Interviewer: The target is a polymerase nucleotidyl transferase domain-containing protein from Bacillota: MSRKEYIDTLTLTKDDLYKARRAQAEIRQNGFKQPDESKLVEGLTTFTTVLSLMFKLPTPVTLAAGVISAVGSMIPSDIDTFISVSLNGEDFLDEVYNFLYDNLDYDLVEVKLPFLEFVDEGFRIVQGRGVVTKVHAGNGWILV

The starting antibody Fv is: VH: QVQLQESGPGLVKPSETLSLTCTVSGFSLKKYRVHWVRQAPGKGLEWLGVINYKGKTSYNTPFTSRLTISVDTSKNQFSLKLSSVTAADTAVYYCARAYLGVLEHWGQGTLVTVSS VL: EIVLTQSPDFQSVTPKEKVTITCRASQSVEESLHWYQQKPDQSPKLLIKHVDDLHSGIPSRFSGSGSGTDFTLTINSLEAEDAATYYCQQSYSRPPTFGQGTKLEIK

Structure prediction before any mutation:
């Protein structure tokens, strides 16, 4: 099982952050914690528009299949690690969302996100804290 | 288990200050915002304000001169004070926990009647 | 401030029928539109968040759709326990605002 860690810089709306955070929670609950491919497909359907950008696989069906395949090759200690890593990423996406929500004049955020990629299965997750680098307000970007 | 419970006097005299407490449990105050919403008898829902764990607030415009919302994180308590009340402030008052802009958990509400 | 106008104000409905409630915003709220159910003498209860994201524990007969200014709550096969008042709410701008409510009663 090949894995790769890297930083990717994304420009996201509040709606993108919401969907990304919700989709990763579905991967954690119905992929890593209690694997159920059909339930994971169902849970990802609402968040389809961010799947390619955030997780590298464009549809609920392909992403769910990748996640379940990865879990099927894991030992239990790996699964616990990826549950924890997924939660850390979800917490950071929540922080960025709340930052925008507390500052409603901002409509976009540029964020550096740490990704963990499951290379053979072709998907990735946000694995922890990133850095907000810029926010967009009115007609301009503001360095953070 | 997430819980929010409003408490305070049910009767307040006109021109006095309405004072309520929301006691919360079962969630991280750092992660969530607390909102106050009221509902006059037979009427719709009216948003009053929001606060985060650091005490940063935002109030609905008609209330900015009369409303104070505060937090005591050591007691897991949020407070609402509305000064110079009139009969128009008679309502059920709710506190609610917000997650990603959504009021997911609501307290049971407490009726406050403004009457001489 | 953003005004949310619901339609209809009141509807008397037969069990098992499909019910549609609309919410129109005075300006775009993008996807920051949520739906609540309130039964008499109870607190509001979240049904649907961010247009179409069904809240945990809510029956699948509830669904939402729309974007921008026009939104719809659908109850696909009405049950007796669905008699309540329904509110839309936007979290796009401050102050957050609610629709005036739609009361559903069972025939």
């Amino acid at each position: 099982m090949s894995r790769k860690e890297y930083i990717d810089t994304l420009t996201l709306t509040k709606d993108d952050l919401y969907k990304a955070r919700r989709a990763q929670a579905e991967i954690r609950q119905n992929g890593f914690k209690q694997p159920d491919e059909s339930k994971l497909v169902e849970g990802l359907t609402t968040f389809t528009t961010v799947l390619s950008l955030m997780f590298k696989l464009p549809t609920p069906v392909t992403l769910a299949a990748g996640v379940i395949s990865a879990v099927g090759s894991m030992i239990p200690s790996d699964i616990d690690t990826f549950i924890s890593v997924s939660l850390n990423g979800e917490d950071f996406l929540d922080e960025v969302y709340n930052f925008l929500y507390d500052n409603l004049d901002y409509d976009l955020v540029e964020v550096k996100l740490p990704f963990l990629e499951f290379v053979d299965e072709g998907f990735r997750i946000v694995q922890g804290r990133g850095v907000v680098t810029k926010v967009h307000a009115g007609n301009g970007w503001i360095l953070v | 288990q997430v819980q929010l419970q409003e408490s305070g006097p049910g009767l307040v005299k006109p021109s006095e200050t309405l004072s309520l407490t929301c006691t919360v449990s079962g969630f991280s105050l750092k992660k969530y915002r607390v909102h106050w919403v009221r509902q006059a008898p037979g009427k719709g829902l009216e948003w009053l304000g929001v606060i985060n764990y650091k005490g940063k607030t935002s109030y609905n415009t008609p209330f900015t001169s009369r409303l104070t919302i505060s937090v005591d994180t050591s007691k897991n308590q949020f407070s609402l004070k509305l000064s110079s009340v009139t009969a128009a402030d008679t309502a059920v008052y709710y506190c609610a926990r917000a997650y990603l802009g959504v009021l997911e958990h609501w307290g049971q509400g407490t009726l406050v009647t403004v009457s001489s | 401030e953003i005004v949310l106008t619901q339609s209809p104000d009141f509807q008397s409905v037969t069990p098992k029928e499909k019910v549609t409630i609309t919410c129109r915003a005075s300006q775009s709220v993008e996807e920051s539109l949520h739906w609540y159910q309130q039964k008499p003498d109870q607190s509001p209860k979240l049904l649907i968040k961010h247009v179409d994201d069904l809240h945990s524990g809510i029956p699948s007969r509830f669904s939402g759709s729309g974007s921008g200014t026009d939104f719809t709550l659908t109850i696909n096969s009405l049950e007796a326990e669905d008699a309540a008042t329904y509110y839309c709410q936007q979290s796009y701008s401050r102050p957050p605002t609610f629709g005036q409510g739609t009361k559903l009663e069972i025939k």

Where do they meet?

Designer: On a mostly helical surface, where target Tyr18, Tyr97 and Tyr101 lie among charged residues. Every effect and structure described here comes from computation rather than measurement. Numbering is sequential along each chain.

Interviewer: Each round is compared with the parent, the best design so far. What does heavy-chain Arg33→Lys do in CDR-H1?

Designer: It is predicted to impair binding severely. Arginine rests against target Asn98 and forms a salt bridge with target Asp102. Lysine yields no reliable pose, suggesting that positive charge alone is insufficient.

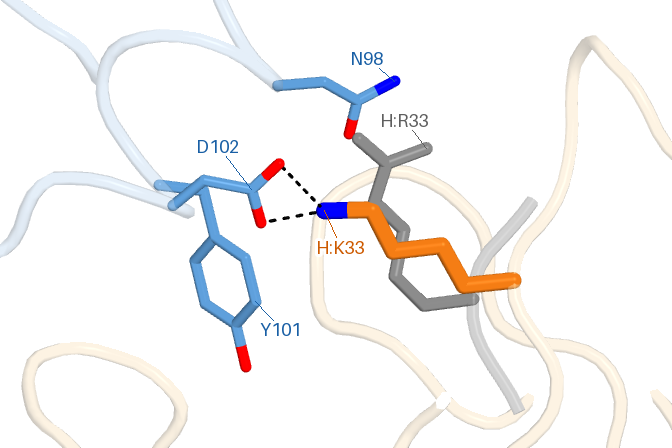
Heavy-chain Arg33→Lys, old side chain gray and new orange, beside target Asn98, Tyr101 and Asp102 in blue. Dashes in these pictures mark polar contacts in a single prediction; the text follows the consensus of the predictions, so the two can differ.

Interviewer: And heavy-chain Arg33→Tyr?

Designer: Predicted affinity is far lower, and the antibody's placement is uncertain. Both replacements lack arginine's long, forked, charged side chain, which may be what target Asp102 needs.

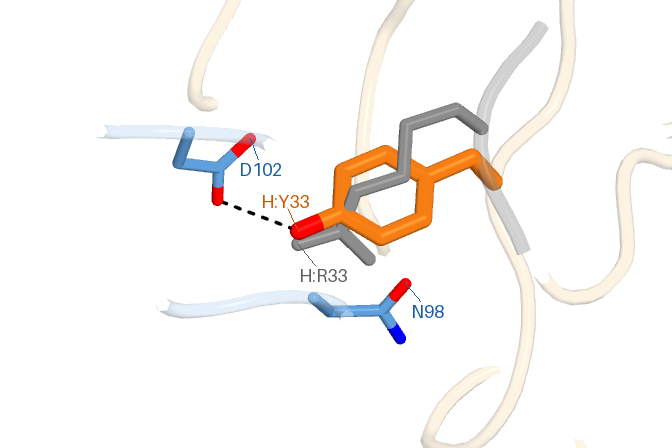
Heavy-chain Arg33→Tyr near target Asn98 and Asp102.

Interviewer: What about heavy-chain Leu100→Arg in CDR-H3?

Designer: Predicted affinity falls sharply. Leucine nestles against target Tyr18, Asp94 and Tyr97, its backbone hydrogen-bonding to the last. Arginine gives no dependable complex; this partly aromatic patch may resist a buried charge.

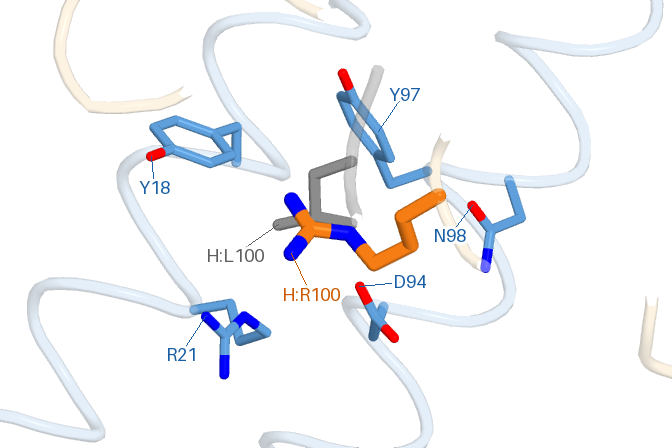
Heavy-chain Leu100→Arg among target Tyr18, Arg21, Asp94 and Tyr97.

Interviewer: Light-chain Ser93→Phe, in CDR-L3?

Designer: This swap is predicted to impair binding greatly. Serine only grazes target Leu104. A bulky ring might not fit, but without a trustworthy pose the cause stays open.

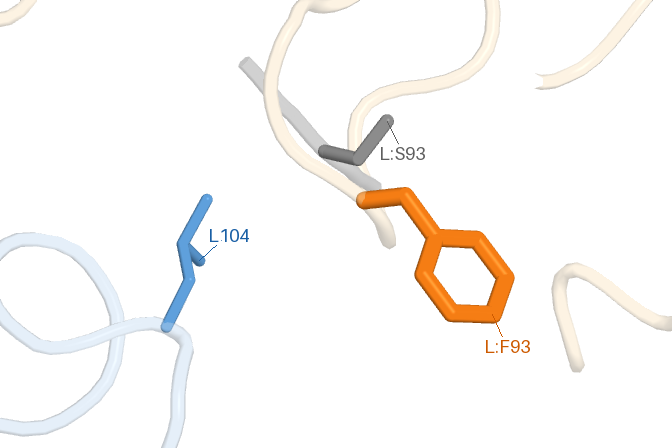
Light-chain Ser93→Phe beside target Leu104.

Interviewer: And light-chain Ser91→Arg in the same loop?

Designer: Predicted affinity is much lower. Serine lightly touches target Lys14 and Tyr101, while the variant cannot be placed reliably. Crowding or repulsion from that lysine is plausible.

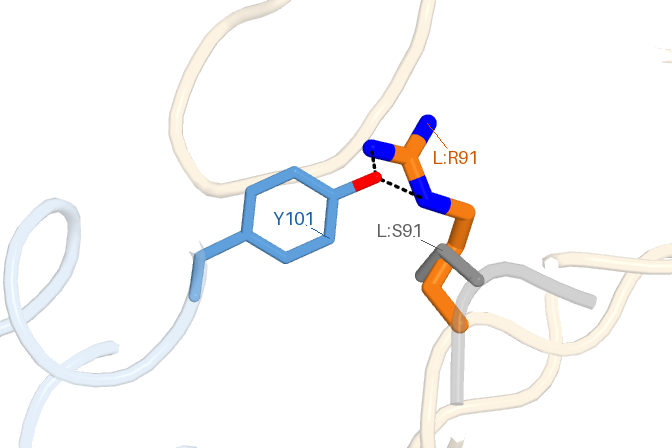
Light-chain Ser91→Arg near target Tyr101.

Interviewer: How does heavy-chain Leu100→Met fare?

Designer: Predicted binding is about the same, so leucine stays. Methionine keeps the old contacts and also reaches target Arg21. Given the arginine result, this position seems to suit an uncharged, greasy side chain.

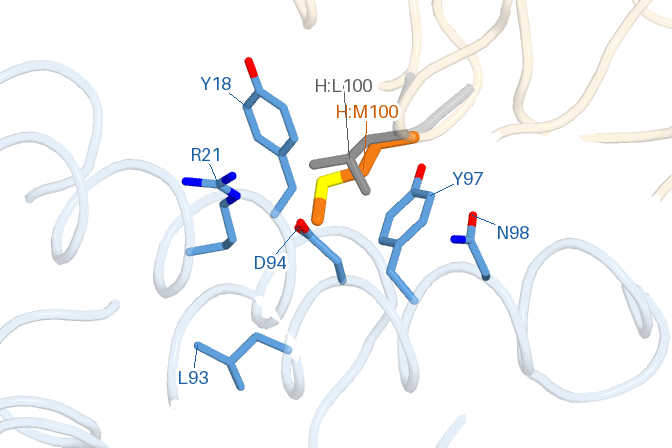
Heavy-chain Leu100→Met among target Tyr18, Arg21, Asp94 and Tyr97.

Interviewer: What happens with light-chain Pro96→Ala in CDR-L3?

Designer: It is predicted to improve binding greatly, giving a new parent. Proline brushes target Tyr101, whereas alanine makes no consistent contact. Elsewhere, heavy-chain Asn52 gains a hydrogen bond to target Asp102, and light-chain Arg94 settles against target Tyr101. Removing proline's rigid ring may let the loops seat better.

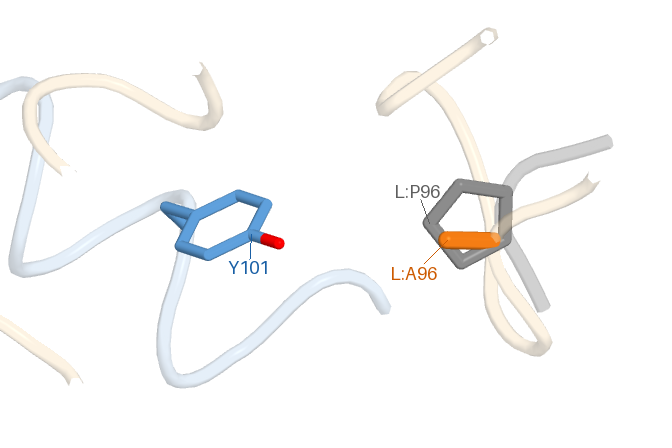
Light-chain Pro96→Ala beside target Tyr101.

Interviewer: Heavy-chain Gly101→Ser, in CDR-H3?

Designer: Predicted affinity is higher, and the swap is kept. Glycine scarcely reaches target Tyr97 and Tyr101; serine packs against both and hydrogen-bonds to the former, apparently filling a small gap. Other contacts shift too: light-chain Ser32 gains a hydrogen bond to target Lys14, while light-chain Asp52 loses a salt bridge with target Arg22.

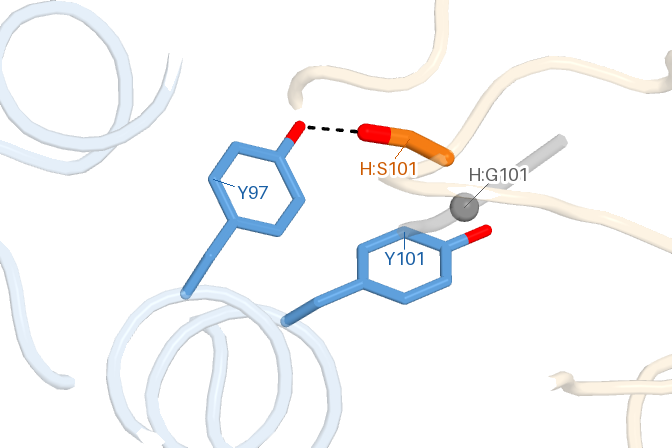
Heavy-chain Gly101→Ser with target Tyr97 and Tyr101.

Interviewer: And heavy-chain Ser101→Tyr?

Designer: That is predicted to impair binding badly. Serine's fit against the two target tyrosines gives way to an uncertain pose, probably because there is no room for another ring.

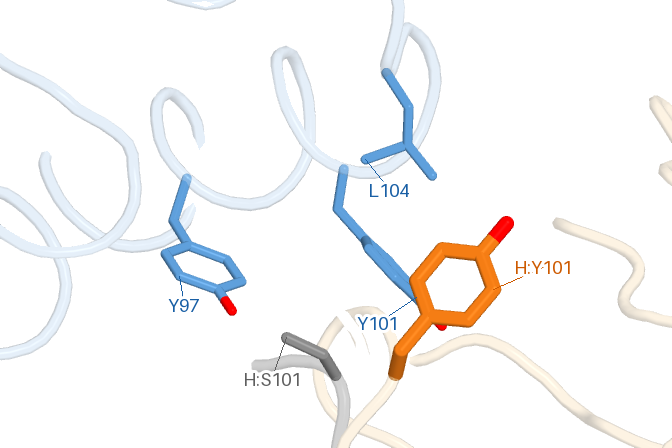
Heavy-chain Ser101→Tyr, overlaid on the parent's pose, near target Tyr97, Tyr101 and Leu104.

Interviewer: What about heavy-chain Val102→Ser in CDR-H3 together with light-chain Ser32→Asp in CDR-L1?

Designer: The pair is predicted to improve binding, and both enter the parent. Aspartate turns the hydrogen bond with target Lys14 into a salt bridge, while heavy-chain position 102 has no lasting target contact either way. Heavy-chain Arg33 gains packing with target Tyr101, light-chain Glu30 no longer sits near the like-charged target Asp15, and light-chain His50 loses packing with target Tyr97. The charge pairing may help, but neither swap can be credited alone.

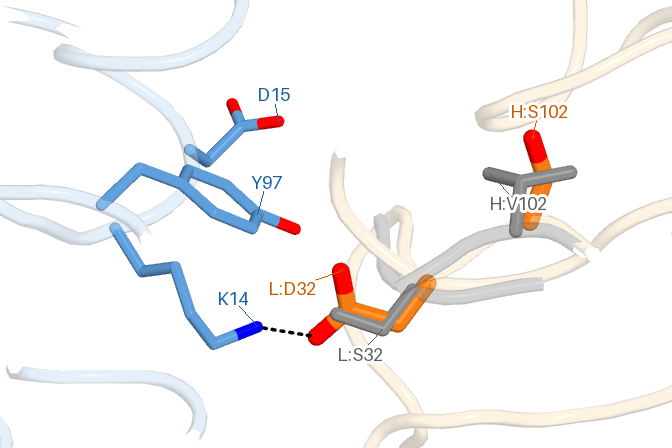
Light-chain Ser32→Asp and heavy-chain Val102→Ser with target Lys14, Asp15 and Tyr97.

Interviewer: Light-chain His50→Val, in CDR-L2?

Designer: Predicted affinity drops steeply. Both side chains lie against target Tyr18, but despite some new packing elsewhere, heavy-chain Leu100 loses its backbone hydrogen bond, and heavy-chain Arg33 and Asn52 each lose a packing contact. Histidine's flat ring may help align the wider interface.

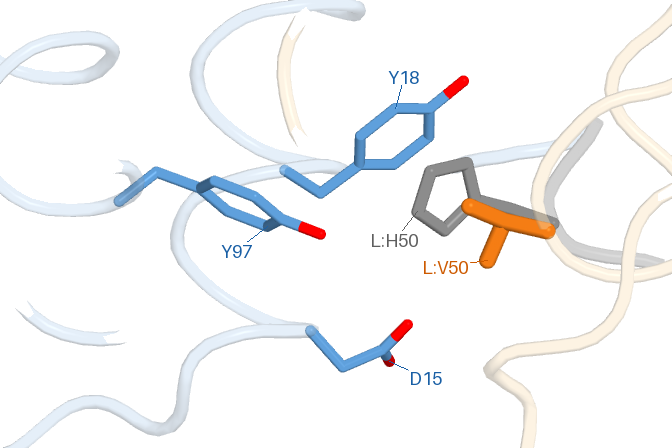
Light-chain His50→Val near target Asp15, Tyr18 and Tyr97.

Interviewer: How do light-chain Tyr92→Thr and Arg94→Gly fare together in CDR-L3?

Designer: They are predicted to impair binding strongly. Light-chain position 92 stays marginal, while glycine gives up arginine's hydrogen bond to the target Tyr101 backbone and most of its contact with target Leu104. That loss is a likely cause, though this round cannot separate the swaps.

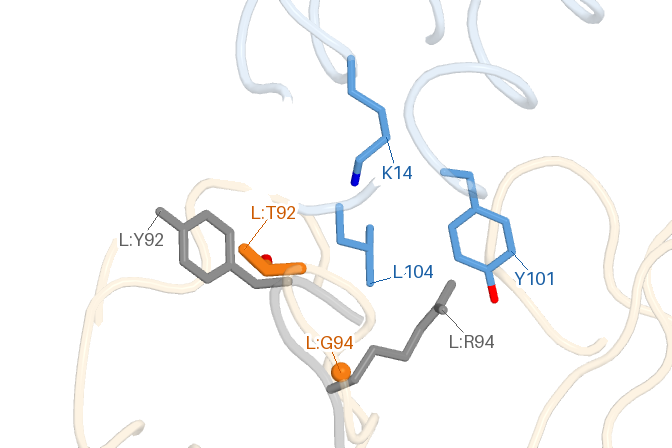
Light-chain Tyr92→Thr and Arg94→Gly with target Lys14, Tyr101 and Leu104.

Interviewer: And light-chain Asp32→Lys?

Designer: Predicted affinity is far lower. The salt bridge with target Lys14 is traded for one with target Asp15, which again has light-chain Glu30 nearby. The new lysine also lies against target Lys14, so repulsion may outweigh the new pairing.

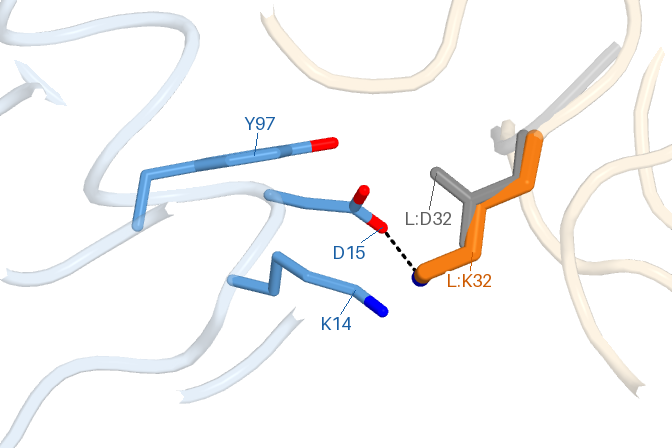
Light-chain Asp32→Lys beside target Lys14, Asp15 and Tyr97.

Interviewer: Heavy-chain Tyr99→Lys, in CDR-H3?

Designer: Predicted binding is essentially unchanged, and the parent stands. Tyrosine's hydrogen bonds to target Arg21 and Asp94 disappear, and lysine sits near that positive arginine. Light-chain Arg94 gains packing with target Tyr101, but the contacts do not really explain the tolerance.

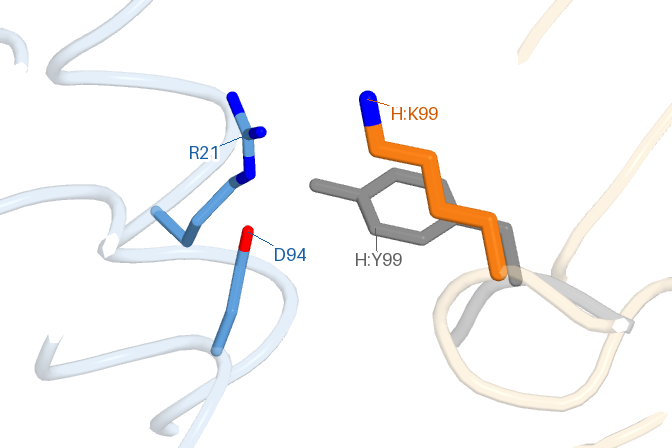
Heavy-chain Tyr99→Lys near target Arg21 and Asp94.

Interviewer: What of light-chain Asp53→Arg in CDR-L2, with light-chain Tyr92→Ser?

Designer: Together they leave predicted affinity much lower. Aspartate hydrogen-bonds to target Tyr18 and pairs with target Arg22. Arginine instead bonds with target Glu26 and Thr46 but brings like charge beside target Arg22. Either residue at light-chain position 92 merely skims target Leu104. Farther off, heavy-chain His35 and Lys56 lose hydrogen bonds. I suspect the charge reversal, although it is not isolated.

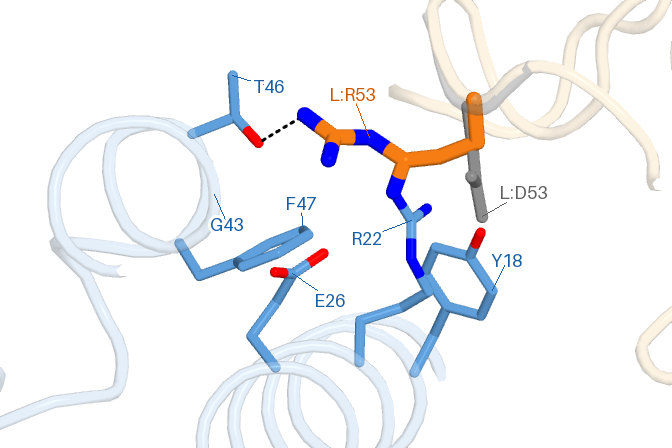
Light-chain Asp53→Arg, with the parent overlaid on the new pose, near target Tyr18, Arg22, Glu26 and Thr46.

Interviewer: And light-chain Asp52→Phe in CDR-L2?

Designer: Predicted affinity holds about level, so aspartate remains. Both residues just brush target Thr46, suggesting a tolerant edge position.

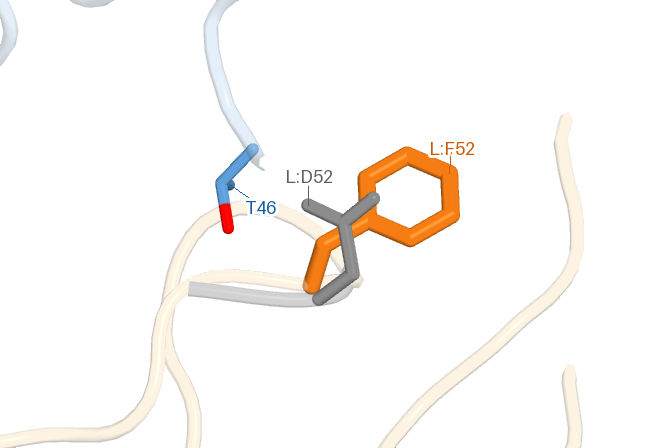
Light-chain Asp52→Phe beside target Thr46.

Interviewer: Which design ranks best overall?

Designer: The one carrying light-chain Pro96→Ala and Ser32→Asp with heavy-chain Gly101→Ser and Val102→Ser. Its predicted affinity is far higher than the starting design's, and its interface is confidently modelled.

Its sequence is: VH: QVQLQESGPGLVKPSETLSLTCTVSGFSLKKYRVHWVRQAPGKGLEWLGVINYKGKTSYNTPFTSRLTISVDTSKNQFSLKLSSVTAADTAVYYCARAYLSSLEHWGQGTLVTVSS VL: EIVLTQSPDFQSVTPKEKVTITCRASQSVEEDLHWYQQKPDQSPKLLIKHVDDLHSGIPSRFSGSGSGTDFTLTINSLEAEDAATYYCQQSYSRPATFGQGTKLEIK

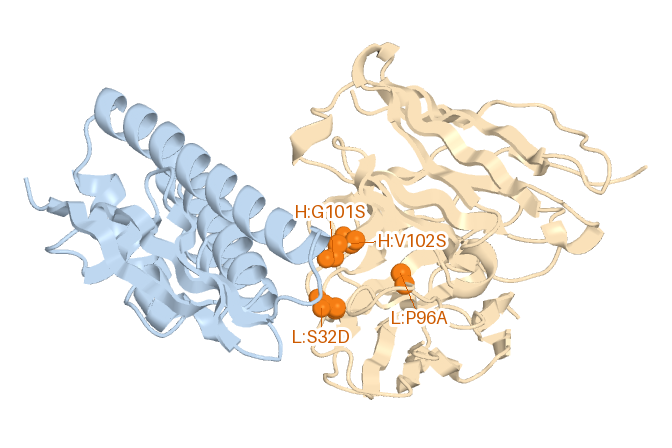
The final complex, target pale blue and binder pale orange, with side chains changed from the start as orange spheres.

Interviewer: So what does this target want from a binder?

Designer: On the heavy chain, the predictions favor arginine at 33 facing target Asp102, leucine or methionine at 100 against target Tyr18 and Tyr97, and a small serine at 101 beside target Tyr97 and Tyr101.

On the light chain, they favor histidine at 50 against target Tyr18 and alanine over proline at 96. With less certainty, because paired swaps are involved, they favor aspartates at 32 and 53 opposite target Lys14 and Arg22, and arginine at 94 reaching the target Tyr101 backbone.

They argue against bulky residues at heavy-chain 101 or light-chain 91 and 93, and against positive charge at heavy-chain 100, light-chain 32 and probably light-chain 53. Heavy-chain 99 and light-chain 52 appear more forgiving.